# Minibinder mutations against an AbiV family protein

The target is an AbiV family abortive infection protein from Kibdelosporangium philippinense.

Target sequence: MEMTREDLVALRDASVQNAVSLLHDAQLLYLGSRWAGAHGMATLAVEEAGKAWLCHQKLIGLPGITRQDLSSHAHKAIAARQMIATVQQASEKIFNLDEVYGEHHDYAADCDFYLRMAGFYVDLTEHGVVGGANSITEDQASSSMVVAEVAVRMAKTLPEWELPDREPDQVNAWLVNLSNRQLGKEAE

Starting binder: MSDEEKMQRIYQRQRAMLVRMARRVLRANGVEPSPDPDETVEQAAASPDPRARLLARWVRELP

In silico complex, binder last:
Amino acid sequence: MEMTREDLVALRDASVQNAVSLLHDAQLLYLGSRWAGAHGMATLAVEEAGKAWLCHQKLIGLPGITRQDLSSHAHKAIAARQMIATVQQASEKIFNLDEVYGEHHDYAADCDFYLRMAGFYVDLTEHGVVGGANSITEDQASSSMVVAEVAVRMAKTLPEWELPDREPDQVNAWLVNLSNRQLGKEAE
Amino acid sequence: MSDEEKMQRIYQRQRAMLVRMARRVLRANGVEPSPDPDETVEQAAASPDPRARLLARWVRELP
Repeated sequence: MEMTREDLVALRDASVQNAVSLLHDAQLLYLGSRWAGAHGMATLAVEEAGKAWLCHQKLIGLPGITRQDLSSHAHKAIAARQMIATVQQASEKIFNLDEVYGEHHDYAADCDFYLRMAGFYVDLTEHGVVGGANSITEDQASSSMVVAEVAVRMAKTLPEWELPDREPDQVNAWLVNLSNRQLGKEAE
Repeated sequence: MSDEEKMQRIYQRQRAMLVRMARRVLRANGVEPSPDPDETVEQAAASPDPRARLLARWVRELP
């Protein structure tokens, strides 16, 4: 099923709102000392922020983003971290999702997924029974919440970005220049 | 820990991450960031780079 520009705007904006909601859920769980739940909700908030970023990149003309990417845990987590890196480094480096997903996975994104599963399920391994709610520490929960807070703050800026009405050349350079303009408006 | 202490721990960690991000942006602009995080925030707030200024604002918005 093809996604229209209207569908992408609606999905981006809904994903931002859902990321905010999931981060609030993580905060409630953290206050209740529910570390595994807080960690899990925080990583889901990161994924929803990453989904918003993928929608936005497709809206501004970055090729190679598929509907399946928008439902992949790994692609969404990697997208959120790439969004954060864009602010941190002022990089003009071309963001190419095919290179990231086709040859290599971000090890950190894989670790977040495994740690989330460890907090939600018990399992039998060659080393005995592992996992469950007590397998996630306060430090792990708070670390994921810090990442989620930044990802959500950045995703909240996306609906205010100007969308192109022309074919993009050098999309990554244009994206960096546009994000600097929008972040400059927010900093004012 | 009380609810207030838990939230303060989150805010302290959030502050540390935002300061690290600001330091990277300052270095990208040729400015060596201070080892004192409060001075780093002042440097970022005065930066010509809007990303540094936004990060400084986010730090200042924390409780």

All structures and binding outcomes described here are computational predictions, and none comes from an experiment.

## Binder Met17 and helix 3

Trial 1 combines M17W, P50Y and L54Y, and is predicted to diminish binding relative to the starting design. In helix 1, the binder's Met17 lies against target Val146, Val147 and Val150. In helix 3, Pro50 meets target Gly184, and Leu54 meets Leu183, Glu186 and Ala187. The variant cannot be placed reliably on the target. Three large rings may crowd these surfaces, although no single one can be blamed.

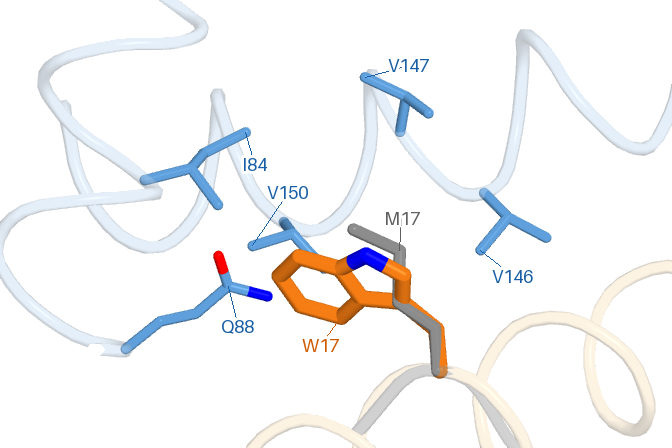
M17W, overlaid on the earlier pose near target Val146, Val147 and Val150, with the old side chain gray, the new one orange and target residues blue. Dashes in these pictures mark polar contacts in a single prediction; the discussion ignores those that don't recur across predictions.

Trial 2, with P50F, L54V and R57H, is less likely to bind, by the model. The binder's Arg57 normally forms a salt bridge with target Glu186 and a hydrogen bond to its backbone, which a shorter, mostly neutral histidine would struggle to keep. Phenylalanine adds bulk beside target Gly184, while valine shortens the reach toward Leu183. No dependable pose emerges to test these explanations.

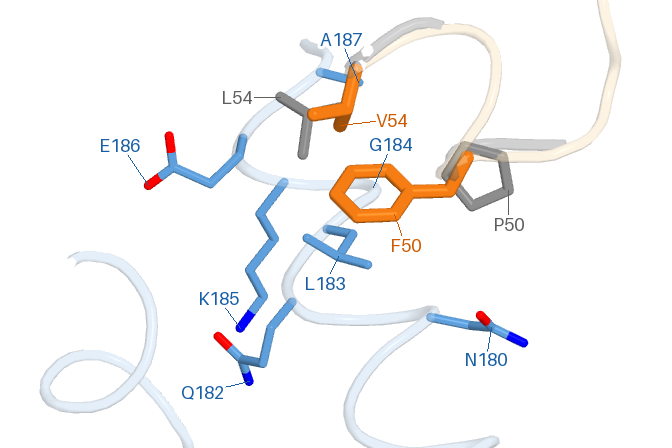
P50F and L54V, overlaid on the earlier pose near target Leu183, Gly184, Glu186 and Ala187.

In trial 3, M17D and R51E are predicted to diminish binding, and the binder's placement is again uncertain. Aspartate would bring a charge to the target's valine patch, where shedding water is costly. Glutamate reverses the charge of binder Arg51, which rests against target Val87, Ala90 and Leu183. Either could be responsible.

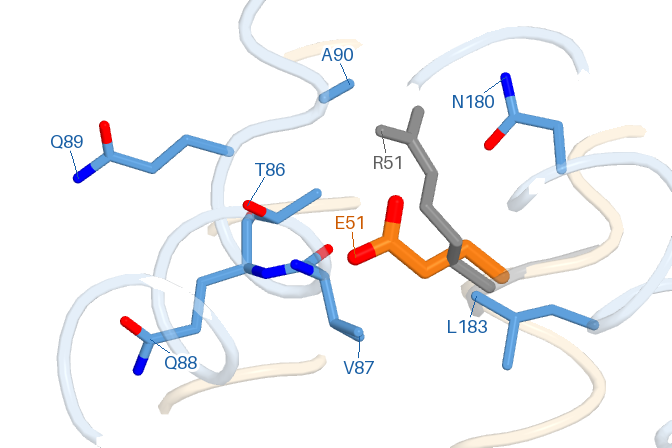
R51E, overlaid on the earlier pose near target Val87, Ala90 and Leu183.

Trial 4 introduces L54A, L55Q and L62V, which make binding less likely, by the model. Binder Leu54 loses most of the side chain that covers target Leu183, and Leu55, beside target Val87, becomes polar. Leu62 only grazes target Arg153 to begin with. The model finds no convincing arrangement, plausibly because helix 3 has lost hydrophobic surface. The starting design remains the running best.

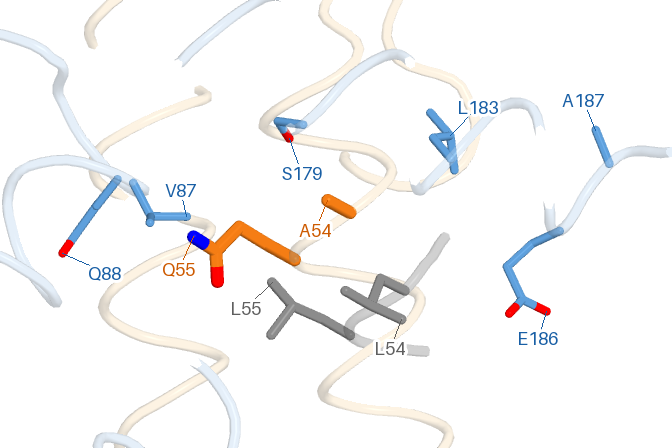
L54A and L55Q near target Val87, Leu183, Glu186 and Ala187.

## The binder's loop and flanking helices

Trial 5 makes the single mutation D49N and is predicted to boost binding greatly. Neither aspartate nor asparagine at this loop position, just before helix 3, keeps a steady contact with the target. Nearby, binder Arg51 gains a hydrogen bond to target Ser179. Removing a negative charge may free that arginine or suit the acidic target, but the contacts do not explain so large an effect. D49N is carried forward in the running best.

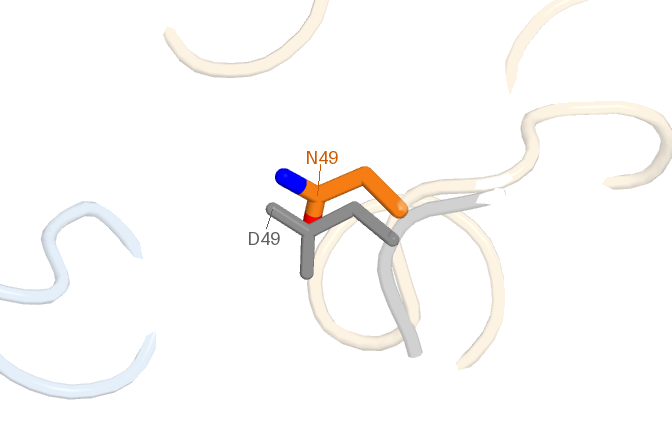
D49N, with no target residue close enough to be drawn.

With K6I, R51L and W58E, trial 6 is far less likely to bind, by the model, and yields no trustworthy pose. Binder Lys6 lies along target Tyr30 and Leu31, hydrogen bonding to Ser33 and the Leu31 backbone. Arg51 bonds to target Ser179, Asn180 and the Thr86 backbone. Isoleucine and leucine side chains can make none of these bonds. Glutamate also replaces the broad Trp58 ring that covers target Val87, Arg153 and Met154, so several losses may contribute.

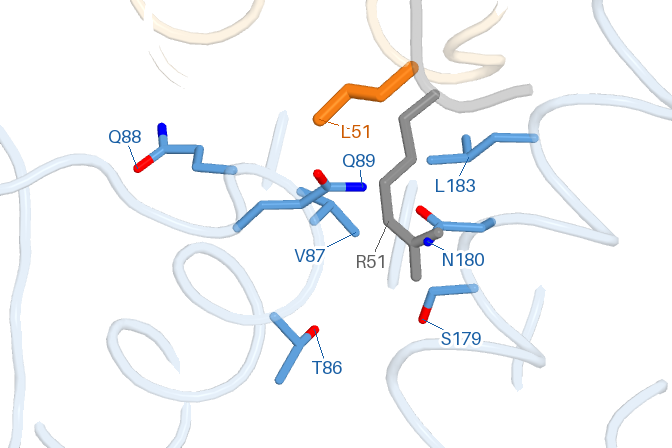
R51L among target Thr86, Val87, Gln89, Ser179 and Asn180.

K6R alone, in trial 7, is predicted to diminish binding. Arginine keeps the lysine's contacts and also reaches target Trp35. Elsewhere, binder Met1 and Arg9 lose their packing against target Glu138, and Arg9 loses a salt bridge to Asp139. The larger side chain appears to gain its contact at the expense of its neighbors.

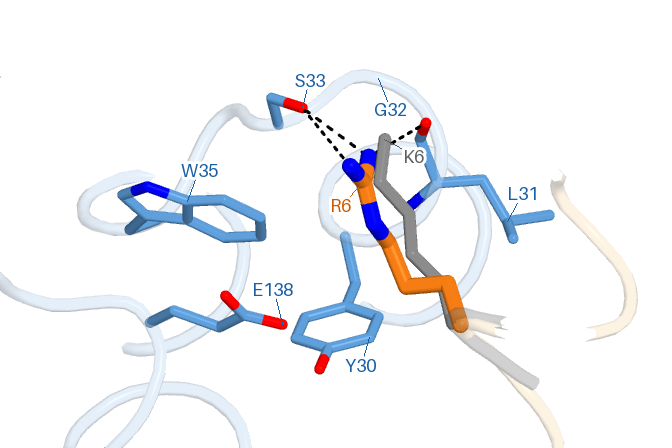
K6R near target Tyr30, Leu31, Ser33, Trp35 and Glu138.

Trial 8 pairs R24L with E61V and is predicted to diminish binding sharply, leaving the pose unresolved. Binder Arg24, in helix 1, only brushes target Gln88, whereas Glu61, in helix 3, forms a salt bridge with target Arg153. Valine cannot supply that charge pairing. Its loss is a plausible cause, but placing leucine in the polar surroundings of position 24 may also matter.

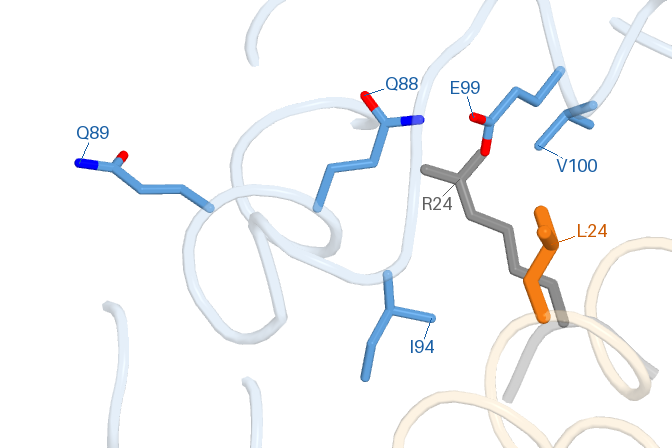
R24L near target Gln88, Gln89 and Glu99.

## The target's hydrophobic surface and its rim

Trial 9 carries I10Y, M17F and L62I, and the model rates it less likely to bind. Like isoleucine, binder Tyr10 touches target Tyr30 and Met145, but it trades Ser142 for Val146. Phe17 meets the same target valines as methionine, and Ile62 loses the faint contact with target Arg153. Binder Arg13 gives up its hydrogen bond to the target Asp139 backbone, while Lys6 gains a backbone bond to Tyr30. These modest exchanges do not clearly account for the decline.

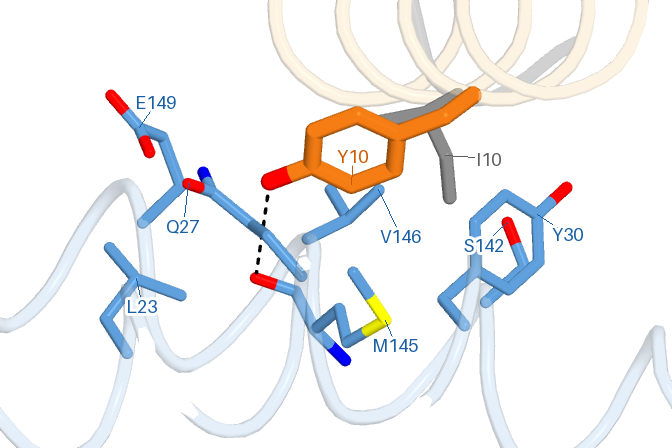
I10Y near target Tyr30, Ser142, Met145 and Val146.

In trial 10, W58R by itself makes the binder far less likely to bind, by the model. The tryptophan spans target Val87, Arg153 and Met154, and without it no reliable complex forms in the prediction. Arginine probably fails to cover the nonpolar side chains and puts a positive charge beside target Arg153.

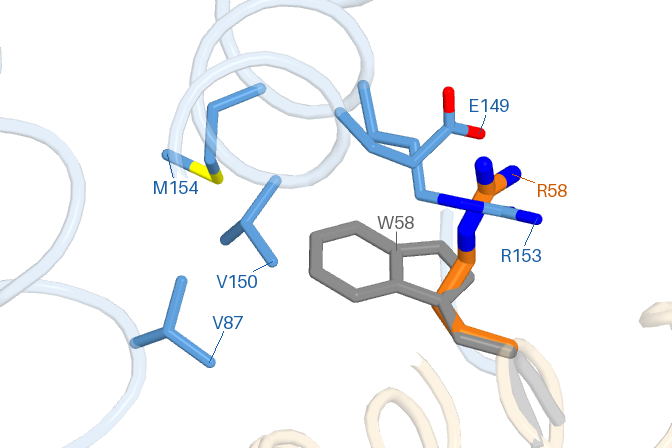
W58R, overlaid on the earlier pose near target Val87, Arg153 and Met154.

A large predicted loss of binding follows M21G and E61D in trial 11, with no settled pose. Glycine removes the binder side chain that rests on target Val87 and Gln88, and it tends to destabilize helices. Aspartate keeps the charge of Glu61 but may be too short to reach target Arg153. The two effects cannot be separated.

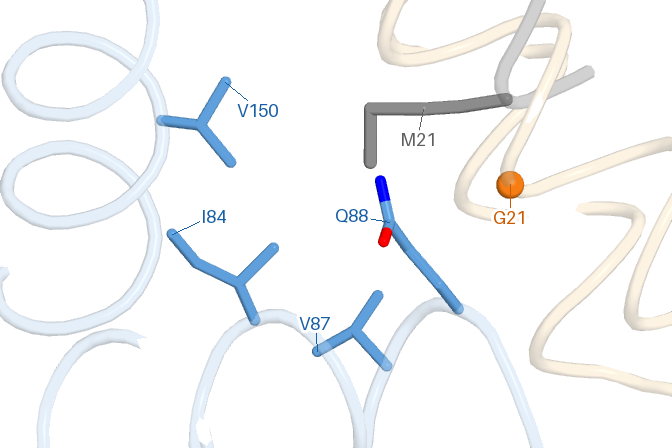
M21G near target Ile84, Val87, Gln88 and Val150.

Trial 12 tests P50A and R51K, which together are predicted to diminish binding. Binder Ala50 only skims target Gly184 and Ala187. Lys51 retains hydrogen bonds to target Asn180 and the Thr86 backbone and adds one to the Gln89 backbone, but loses the Ser179 bond and the packing against Gln88, Gln89 and Ala90. Arginine's broad, flat tip may fill this site better, although the lost proline could contribute too. The running best still carries only D49N.

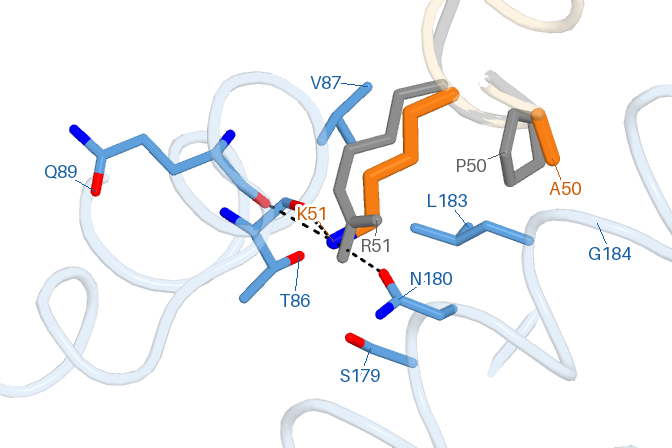
R51K and P50A near target Thr86, Val87, Gln89, Asn180 and Gly184.

## The N-terminal half of binder helix 1

Trial 13 brings together K6R, I10F and Q14V, and is predicted to boost binding. Binder Arg6 now forms a salt bridge with target Glu138, while Arg9 loses its own bridge to that residue. Phe10 lies over target Met145 and Val146, leaving the isoleucine's contacts with Tyr30 and Ser142. Val14 keeps the glutamine's contact with target Glu149 and adds Val146, and Arg13 gains a hydrogen bond to target Ser143.

Since K6R alone was unfavorable, the gain probably comes from better nonpolar coverage of target Val146, or from the mutations acting together. All three enter the running best.

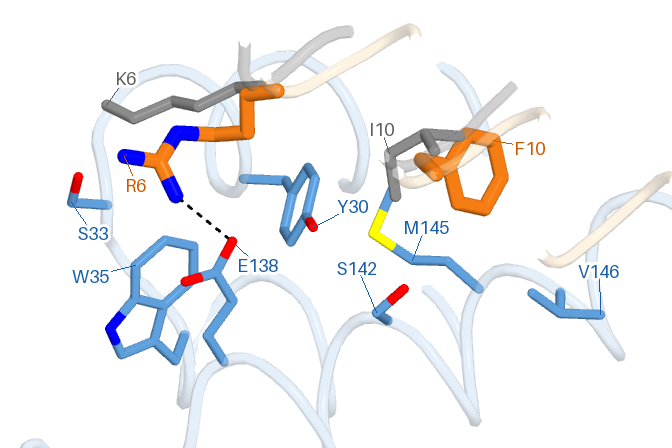
K6R and I10F near target Tyr30, Trp35, Glu138, Met145 and Val146.

Q8R, in trial 14, leaves predicted binding essentially unchanged. Neither glutamine nor arginine at this helix 1 position holds a steady contact with the target, which is consistent with a tolerant site. The running best stays as it is.

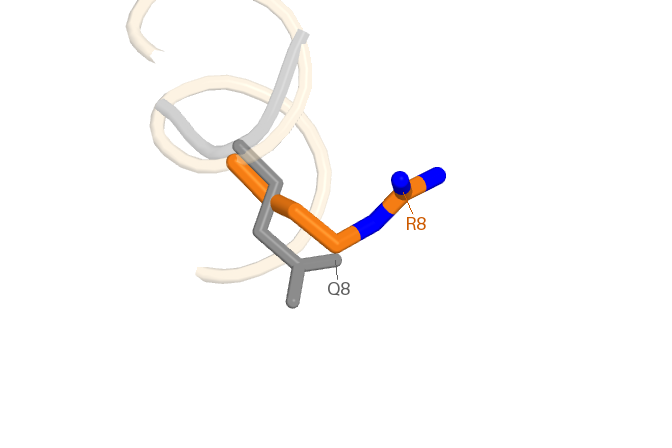
Q8R, with no target residue near enough to be shown.

## The binder surface facing target Arg153

Trial 15 combines Q8R with W58Y and is more likely to bind, by the model. Binder Arg8 still makes no steady contact. Tyr58 keeps the tryptophan's contacts with target Arg153 and Met154, leaves Val87, and both touches and hydrogen bonds to Thr157. The pose shifts, bringing binder Phe10 to target Glu149, Met17 to Tyr101 and Leu18 to Val150. Some contacts lapse, including that of binder Met21 with target Val87.

Because Q8R alone had no clear effect, tyrosine is the likely source of the gain, perhaps because its smaller ring lets the binder settle differently. Both mutations join the running best.

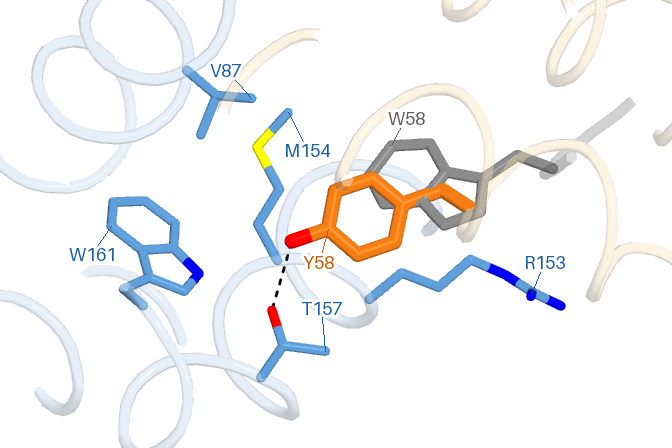
W58Y near target Val87, Arg153, Met154 and Thr157.

In trial 16, Y58H is about as likely to bind as the running best, by the model. Histidine stays against target Arg153 and Met154, and hydrogen bonds to Arg153 in place of Thr157. Binder Leu54 picks up target Thr157 and Leu55 picks up Met154, while the bonds from binder Arg6 to target Ser33 and from Asn49 to Gln89 disappear. The Thr157 hydrogen bond therefore seems replaceable. Tyr58 is retained.

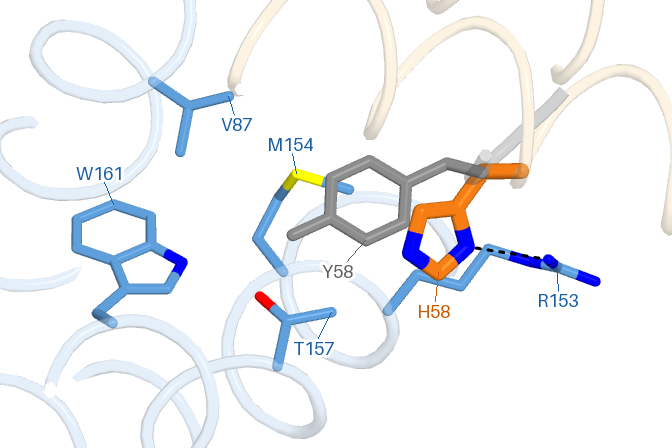
Y58H near target Arg153, Met154 and Thr157.

Trial 17, with Y58F and L62F, is predicted to diminish binding greatly. Binder Phe58 still touches target Arg153, Met154 and Thr157, and gains a backbone hydrogen bond with Arg153, but has no hydroxyl for Thr157. Phe62 adds target Glu149 to the leucine's contact with Arg153. Farther away, binder Arg6, Met17 and Asn49 lose their links to target Ser33, Tyr101 and Gln89, respectively. As histidine manages without the Thr157 bond, its loss is probably not the whole cause. A wholly nonpolar ring at 58 or extra bulk at 62 may disturb the fit.

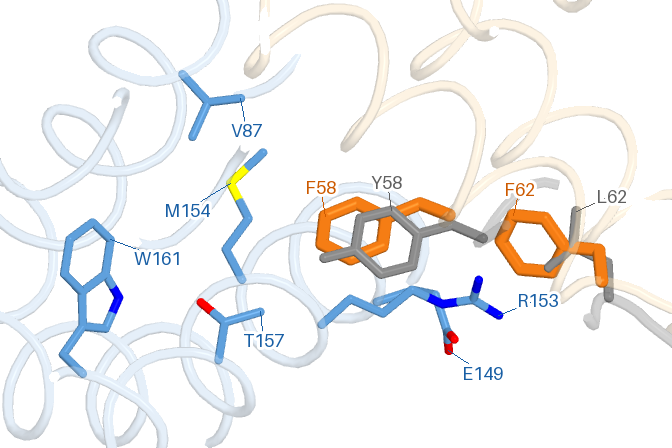
Y58F and L62F near target Glu149, Arg153, Met154 and Thr157.

## The complete interface

The best design overall comes from trial 15. It carries K6R, Q8R, I10F, Q14V, D49N and W58Y, has a confidently predicted interface, and is far more likely to bind than the starting design, by the model.

Final binder: MSDEERMRRFYQRVRAMLVRMARRVLRANGVEPSPDPDETVEQAAASPNPRARLLARYVRELP

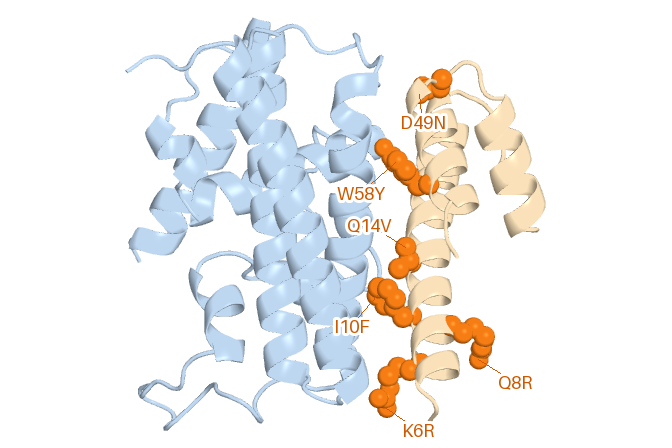
The whole final complex, with the target pale blue, the binder pale orange and side chains that differ from the start as orange spheres.

The predictions favor a nonpolar face on binder helix 1, with Phe10, Val14, Met17, Leu18 and Met21 covering the target surface formed by Met145, Val146, Val150 and Met154. Arginines border this face, with binder Arg6, Arg13 and Arg24 pairing with target Glu138, Asp139 and Glu99. Arg6 is favored only alongside Phe10 and Val14.

In helix 3, the model prefers a ring with a polar group at position 58, tyrosine or histidine, against target Arg153 and Met154. It also favors neutral asparagine over aspartate at loop position 49. Binder Arg51 and Leu55 beside target Val87, and Leu54 beside Trp161, appear worth keeping, although they were changed only in combinations. In the final pose, helix 3 meets target Glu160 through Leu163 rather than the target's C-terminal stretch, so its partners depend on the pose.

The clearest mutation to avoid, by the model, is arginine at binder position 58. Combinations that add bulk at 50 or 62, put a charge or a larger ring at 17, strip the side chain at 21, or replace Glu61 are also predicted to diminish binding, though the share of each mutation remains uncertain.